The starting design is a 76-residue minibinder set against an FAD-binding FR-type domain-containing protein from Synergistota. Nothing here is measured in a lab: every structure and every outcome is a computer prediction.

Target sequence: MTCKTMAPKDFRAELVENRKLDDGTFLMSLRCPEIARAAEPGQFVLLRPGAGNDPFLGRPLAVAAVDGDVFTVLLRVTGRGTEMLASRREGDFITVRGPSGRGFWSSREGEPLPGKIILAGGSVGAAPLIFAAGRLGSAVTAAAFGFAGRGWEGTAKLAEELVSGAGLFSDDGAFGRKGTVLAGLPDELPHDTEIWACGPVGMLRALAAKYPGSGSRVRVSLEARMACGAGGCLGCVIPLVTGNARVCADGPVFKAGEVKWDDLDQI

Starting design: MLSLEELLDLFDDPEVKPYLEALRGEIRRLQEEYGYKYVKSIDVIQKGPNSVTYLVIFVDKNGNSQIYEITVEEDN

Predicted complex (target, then binder):
Amino acid sequence: MTCKTMAPKDFRAELVENRKLDDGTFLMSLRCPEIARAAEPGQFVLLRPGAGNDPFLGRPLAVAAVDGDVFTVLLRVTGRGTEMLASRREGDFITVRGPSGRGFWSSREGEPLPGKIILAGGSVGAAPLIFAAGRLGSAVTAAAFGFAGRGWEGTAKLAEELVSGAGLFSDDGAFGRKGTVLAGLPDELPHDTEIWACGPVGMLRALAAKYPGSGSRVRVSLEARMACGAGGCLGCVIPLVTGNARVCADGPVFKAGEVKWDDLDQI
Amino acid sequence: MLSLEELLDLFDDPEVKPYLEALRGEIRRLQEEYGYKYVKSIDVIQKGPNSVTYLVIFVDKNGNSQIYEITVEEDN
Repeated sequence: MTCKTMAPKDFRAELVENRKLDDGTFLMSLRCPEIARAAEPGQFVLLRPGAGNDPFLGRPLAVAAVDGDVFTVLLRVTGRGTEMLASRREGDFITVRGPSGRGFWSSREGEPLPGKIILAGGSVGAAPLIFAAGRLGSAVTAAAFGFAGRGWEGTAKLAEELVSGAGLFSDDGAFGRKGTVLAGLPDELPHDTEIWACGPVGMLRALAAKYPGSGSRVRVSLEARMACGAGGCLGCVIPLVTGNARVCADGPVFKAGEVKWDDLDQI
Repeated sequence: MLSLEELLDLFDDPEVKPYLEALRGEIRRLQEEYGYKYVKSIDVIQKGPNSVTYLVIFVDKNGNSQIYEITVEEDN
């Protein structure tokens, strides 16, 4: 018996569905057994818009779901690369790298599962929390998803469909409750409860400030700070109490108590 | 959490079982060489007339997944 061992870094994924949710927002489903079987909630993939080999051309996107050999991402068009990805058609092949990053939780790392998990998602940050809800089932006891409002109706509806009983919030009041996801969170965080959050940095900063004594039980994904997602640029450097870290290499998930929130924009 | 031996014991297909000893050896070699924390999963992705290809996923010391395609072939 002989072994031939390969460690491919890039995978060829078939785009099996590209569903427009809102103007500029897409739910993309890709057949790729390697990614789908490896992905955990809070991890991201790099989707390459073009045919080149440069890993810095990839766009970092959190995994929103897995089903068999198919994984799903939530894509917001923010520039040329995400525009190229959004224009891809069913049956096209996309080069994918990942899954990468430290997620919210892993049973194999010996970390106990919290007694209760509350999800707090904003904007495209709903994606990794939708995945967490699907993976962890009844351990997720509540969820809140917040959006700017108008222009997010399709994405908010998807989050509500995939996460039963989720509260919806909109800044402008176009749907759900007017306000932020913070209005859907308890005044005090019970000792058996963690919050897992992903969204705009302003939302995460406000969340951390709401629970100043409970920062070890609030987990935040700072994926919004990622630039290249490959570890070669310094665009995702954030200040921790223990020293600077890169979101793509050391995160994207951190405990809220380890982040120096007042210093985020000074690096 | 399943150990490597427990993961291997899940295979009961007679077309796959003859290759598992060689696969175990290759997995142990990769763990020792790169210091992987544990094996996350093992799946069969292809069966040939004299070979089996496995998708083996490790977790490294940083919590990242490391993905391998290992083909075990019968000697001539």

The binder's third strand pairs with a strand at the target's N-terminus, binder E69, T71 and E73 making backbone hydrogen bonds to target M6, K4 and T2. Binder L55, I57 and I67 rest against the target helix bearing E34, R37 and A38, while the binder's second helix lies over target M1, C3 and T5. Each step makes one substitution in the running best, initially this design.

Problem 1. Should I prioritize S65V when choosing which binders to make?

Solution. No, deprioritize it; predicted binding falls. Binder S65, on the third strand, only grazes target A38, Q43 and P99. The valine variant cannot be placed reliably on the target, so there are no contacts to explain the drop.

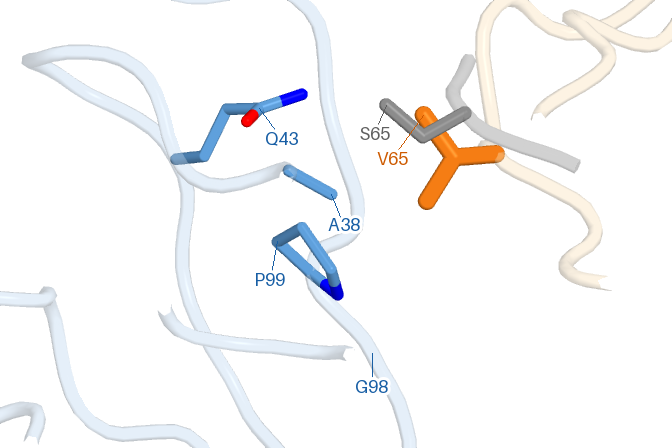
S65V near target A38, Q43, G98 and P99, with the old side chain gray, the new one orange and target residues blue. These views use one predicted model apiece and draw its polar contacts as dashes; the text goes by what most predictions agree on, which may be fewer bonds.

Problem 2. Predict the direction in which E69Y shifts affinity for the target.

Solution. Upward; predicted affinity rises sharply. Binder E69 holds a negative charge close to another on target E34. Tyrosine keeps the backbone bond to target M6, lies against M6, P8 and E34, and hydrogen-bonds to E34. The gain probably combines relief from repulsion with a ring that fills the space. E69Y is carried forward.

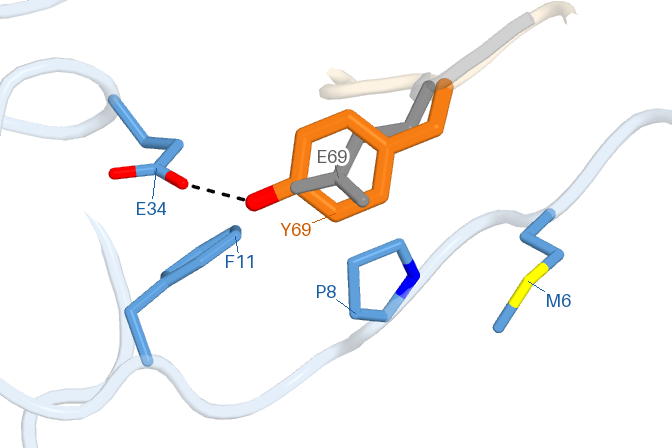
E69Y beside target M6, P8, F11 and E34.

Problem 3. Is the I57V variant expected to bind better, worse, or the same as the running best?

Solution. Worse. Binder I57, on the second strand, touches target R37 and A38. Valine, one carbon shorter, reaches only A38, and binder S65 loses the hydrogen bond it makes to that residue's backbone in the running best. Thinner coverage of the helix may be the cost in this design.

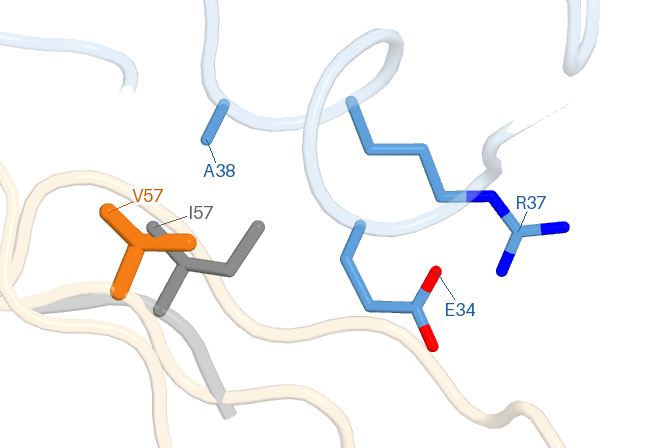
I57V beside target E34, R37 and A38.

Problem 4. Compared with the running best, does the Y68I version have improved binding?

Solution. No, modelled binding declines. Binder Y68, on the third strand, lies across target T5 and A7, whereas isoleucine merely brushes that stretch. A compact, branched side chain seems a poor replacement for the broad ring.

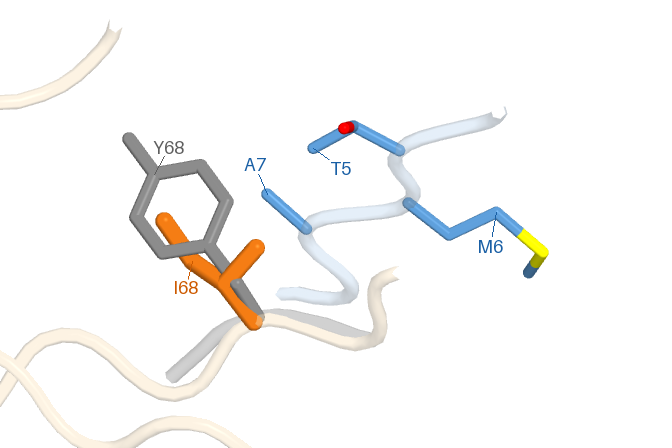
Y68I beside target T5, M6 and A7.

Problem 5. Should I prioritize I67Y?

Solution. No; predicted binding falls steeply. Binder I67 nestles among target F11, E34 and A38, and with tyrosine no dependable bound arrangement emerges. A plausible inference is that this largely nonpolar hollow cannot hold a bulky ring with a polar tip.

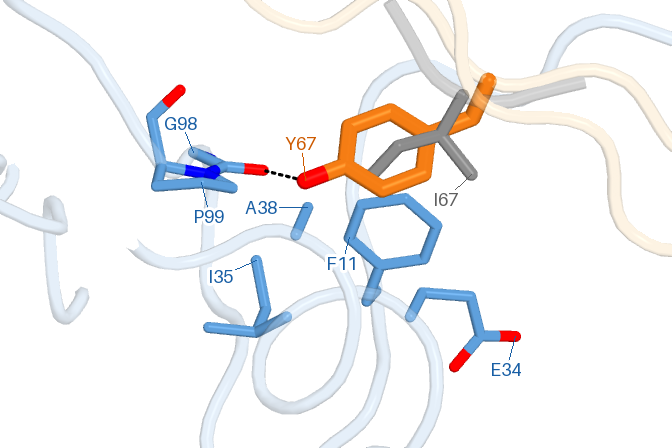
I67Y among target F11, E34, I35, A38, G98 and P99.

Problem 6. In which direction does S65I shift affinity?

Solution. Neither; computed affinity is about unchanged. Binder S65 hydrogen-bonds to the backbone of target A38 and touches P99. Isoleucine keeps only the P99 contact. Elsewhere, binder K40 loses its bond to the same backbone, while binder L30 meets target T5. These changes may offset one another, and serine stays.

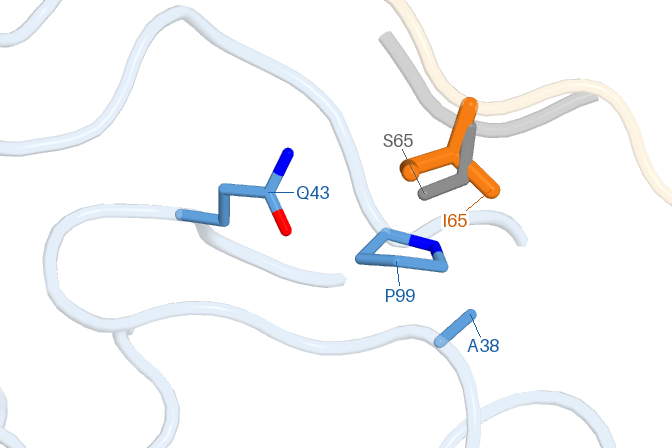
S65I near target A38, Q43 and P99.

Problem 7. Is Y69L better, worse, or the same as the running best for predicted binding?

Solution. Worse. Leucine preserves the backbone bond to target M6 but gives up tyrosine's packing against M6, P8 and E34 and its hydrogen bond to E34. Binder S65 also loses its bond to target A38. Since leucine is uncharged too, tyrosine appears to offer more than the removal of a repulsive charge.

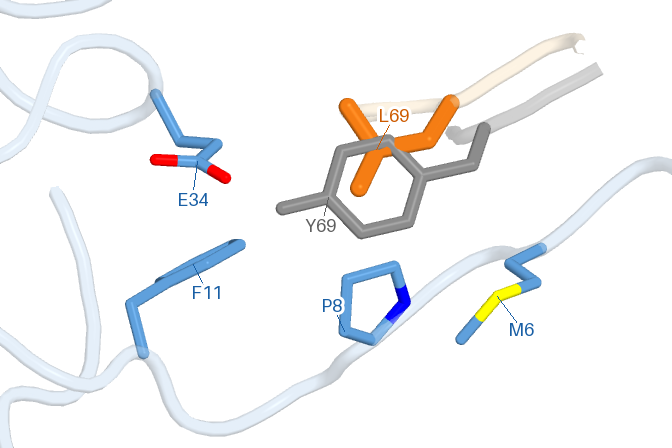
Y69L beside target M6, P8, F11 and E34.

Problem 8. Does the E73V version improve on the running best?

Solution. No, predicted binding is on a par. In the running best, binder E73 leans on target K4 and forms a salt bridge with it. Valine loses both interactions, and binder E74 leaves target M1, but the backbone bond to target T2 survives. The charge pair may add little, as is common where water competes. E73 stays.

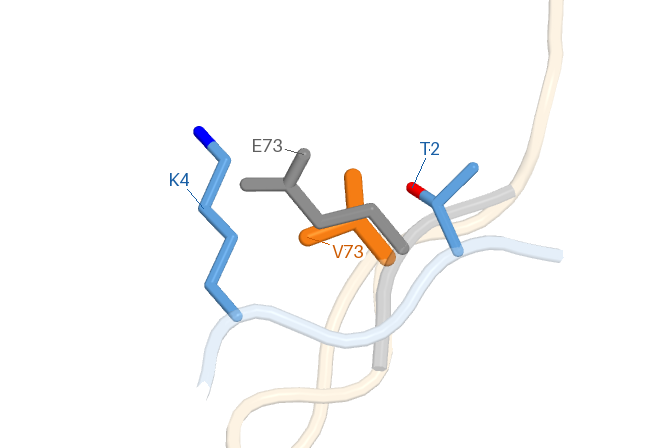
E73V beside target T2 and K4.

Problem 9. Does Y68R deserve priority among the binders to make?

Solution. No; predicted binding falls a long way. Arginine touches target T5 and A7 just as tyrosine does, while binder I70 gains contact with target T5 and binder E73 stops packing against target K4. These shifts do not explain so large a loss. Perhaps a flexible, charged chain suits this surface much less than a flat ring.

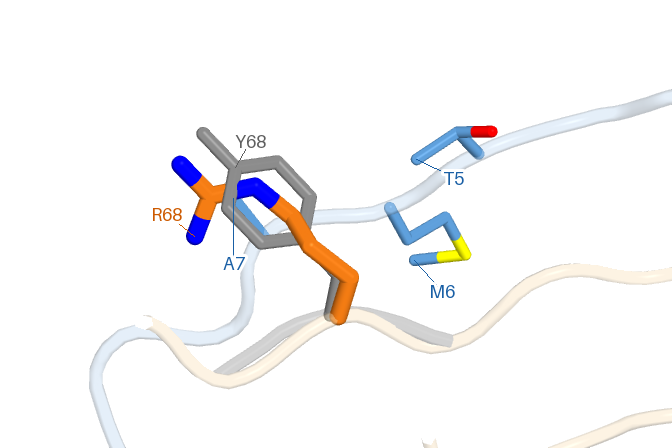
Y68R beside target T5, M6 and A7.

Problem 10. Predict which way D75N moves affinity.

Solution. Neither way; expected affinity holds about level. Binder D75, in the C-terminal loop, touches target M1 and hydrogen-bonds to its backbone. Asparagine keeps the contact without the bond, which suggests that the bond is dispensable. The substitution is not kept.

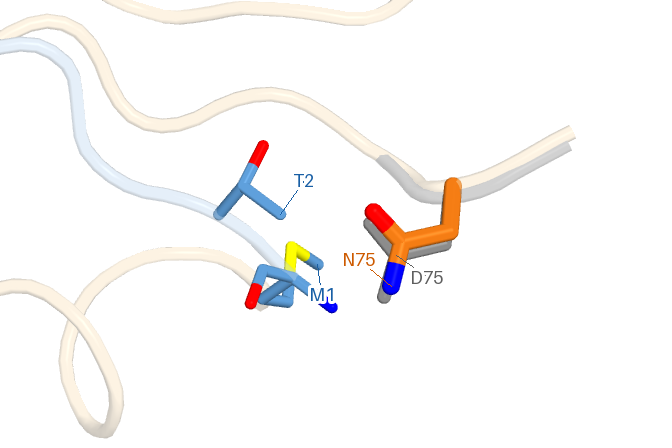
D75N near target M1 and T2, with the old binder laid onto the new pose.

Problem 11. Is the S65P variant predicted to bind better, worse, or the same as the running best?

Solution. Better. Proline trades serine's hydrogen bond to target A38 for packing against that residue and still touches target P99. Binder D75 also gains a hydrogen bond to target T2. Nonpolar character alone is an unlikely reason, since isoleucine changes little and valine, tried before E69Y, does harm. Proline's compact ring or its restriction of the backbone may be what suits this spot. The running best becomes S65P/E69Y.

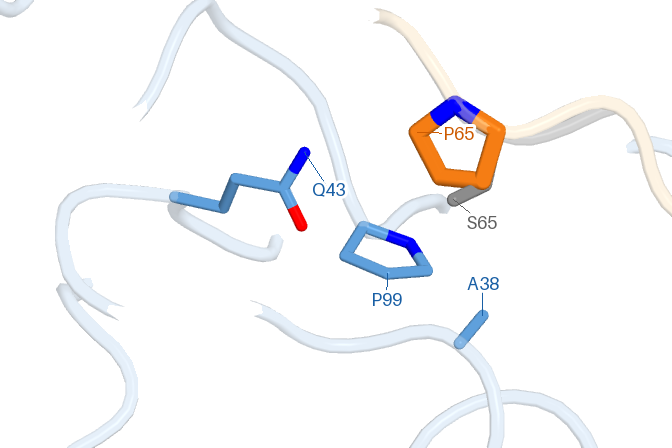
S65P near target A38, Q43 and P99.

Problem 12. Does the T71E version have improved binding?

Solution. No, modelled binding is comparable. Both residues pair with target K4 through the backbone, which needs no particular side chain. Glutamate forms no salt bridge with that lysine, and a new contact between binder I70 and target C3 brings no evident benefit. T71 stays.

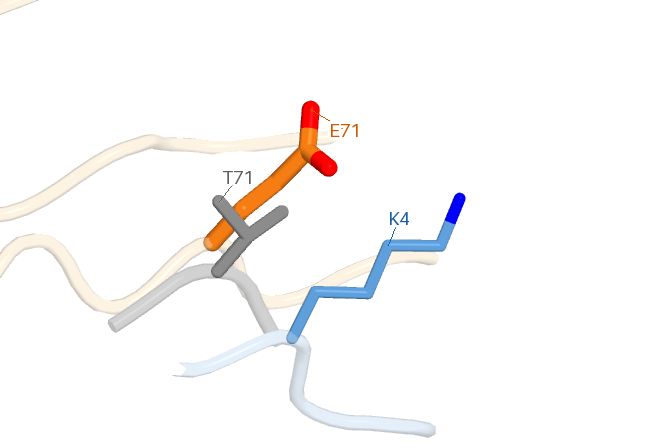
T71E beside target K4.

Problem 13. Should I prioritize N62K?

Solution. There is no particular reason to; predicted binding is about unchanged. Neither residue at this binder loop position makes lasting contact with the target. Binder K40 exchanges a hydrogen bond to the backbone of target R37 for contact with A38. N62 stays.

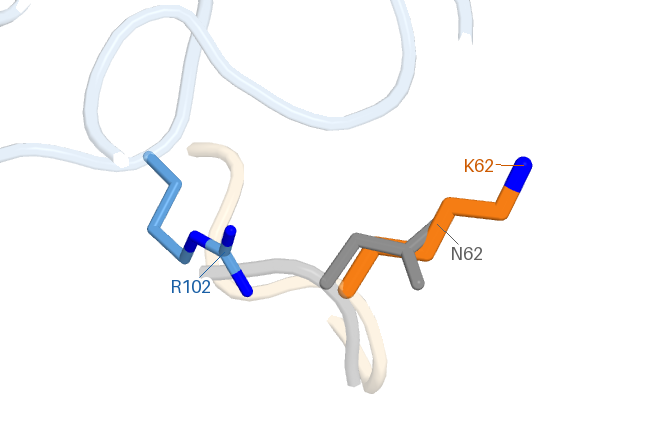
N62K shown with target R102.

Problem 14. In which direction does I57V shift affinity when made in S65P/E69Y?

Solution. Neither; computed affinity is much the same. Valine again keeps target A38 and loses R37. Binder K40 gains packing against target E40, and binder D75 loses its bond to target T2. Unlike in step 3, there is no S65 hydrogen bond to lose, which may explain the milder result. A substitution's effect can depend on its neighbours. I57 stays.

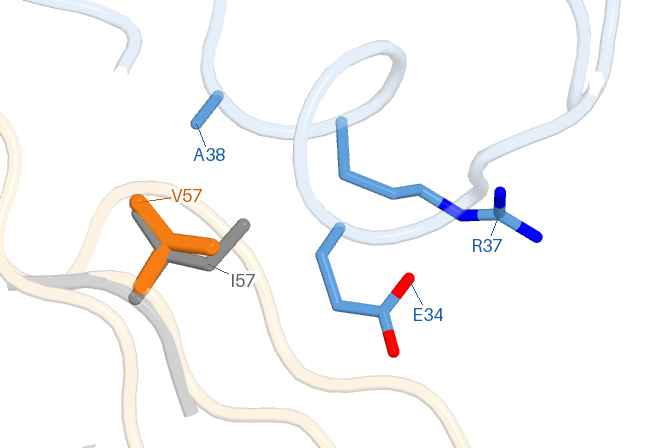
I57V shown with target E34, R37 and A38.

Problem 15. Is the binder's M1P variant better, worse, or the same for predicted binding?

Solution. The same. Proline rests against target R108 as methionine does, so either seems to supply enough surface. Binder Y38 gains a hydrogen bond to target S106, while binder K40 loses one to target R37. Methionine is retained.

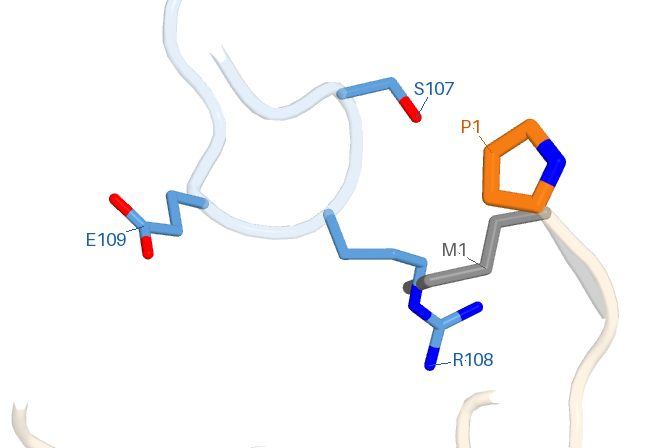
Binder M1P near target S107, R108 and E109.

Problem 16. Compared with the running best, does N64Q improve binding?

Solution. No, expected binding is on a par. Glutamine keeps binder N64's hydrogen bond to the backbone of target G101 and, being longer, also packs there. Binder K40 loses its bond to target R37, possibly cancelling any gain. N64 stays.

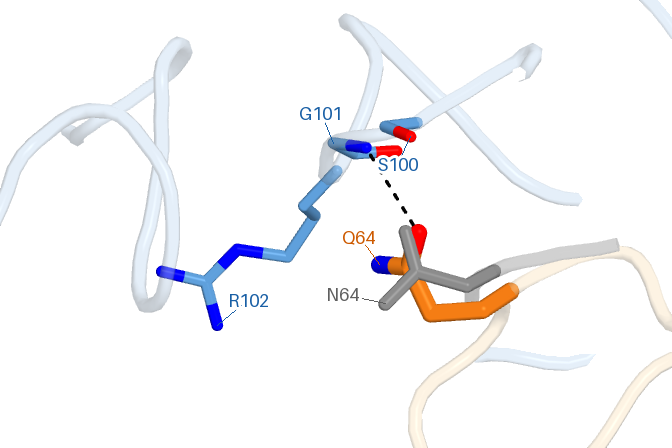
N64Q near target S100, G101 and R102.

The best design overall is S65P/E69Y, which has a confidently modelled interface and is predicted to bind far better than the start.

Final sequence: MLSLEELLDLFDDPEVKPYLEALRGEIRRLQEEYGYKYVKSIDVIQKGPNSVTYLVIFVDKNGNPQIYYITVEEDN

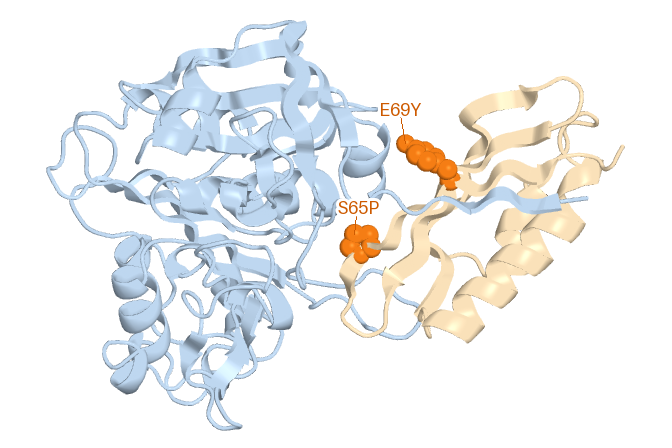
The whole final complex, with the target pale blue, the binder pale orange and the side chains changed by S65P/E69Y as orange spheres.

For this target, the predictions favor a binder strand that pairs with target T2, K4 and M6 through the backbone at binder positions 73, 71 and 69, with well-fitted side chains nearby. They favor tyrosine at 69 to reach target P8 and E34, tyrosine at 68 across target T5 and A7, isoleucine at 67 against target F11 and A38, and proline at 65 against target A38 and P99. Isoleucine is the safer choice at binder position 57, while positions 1, 62, 64, 71, 73 and 75 each tolerate the one substitution tried. In the binder, the predictions argue against a negative charge or leucine at 69, isoleucine and especially arginine at 68, tyrosine at 67 and, at least in the starting design, valine at 65.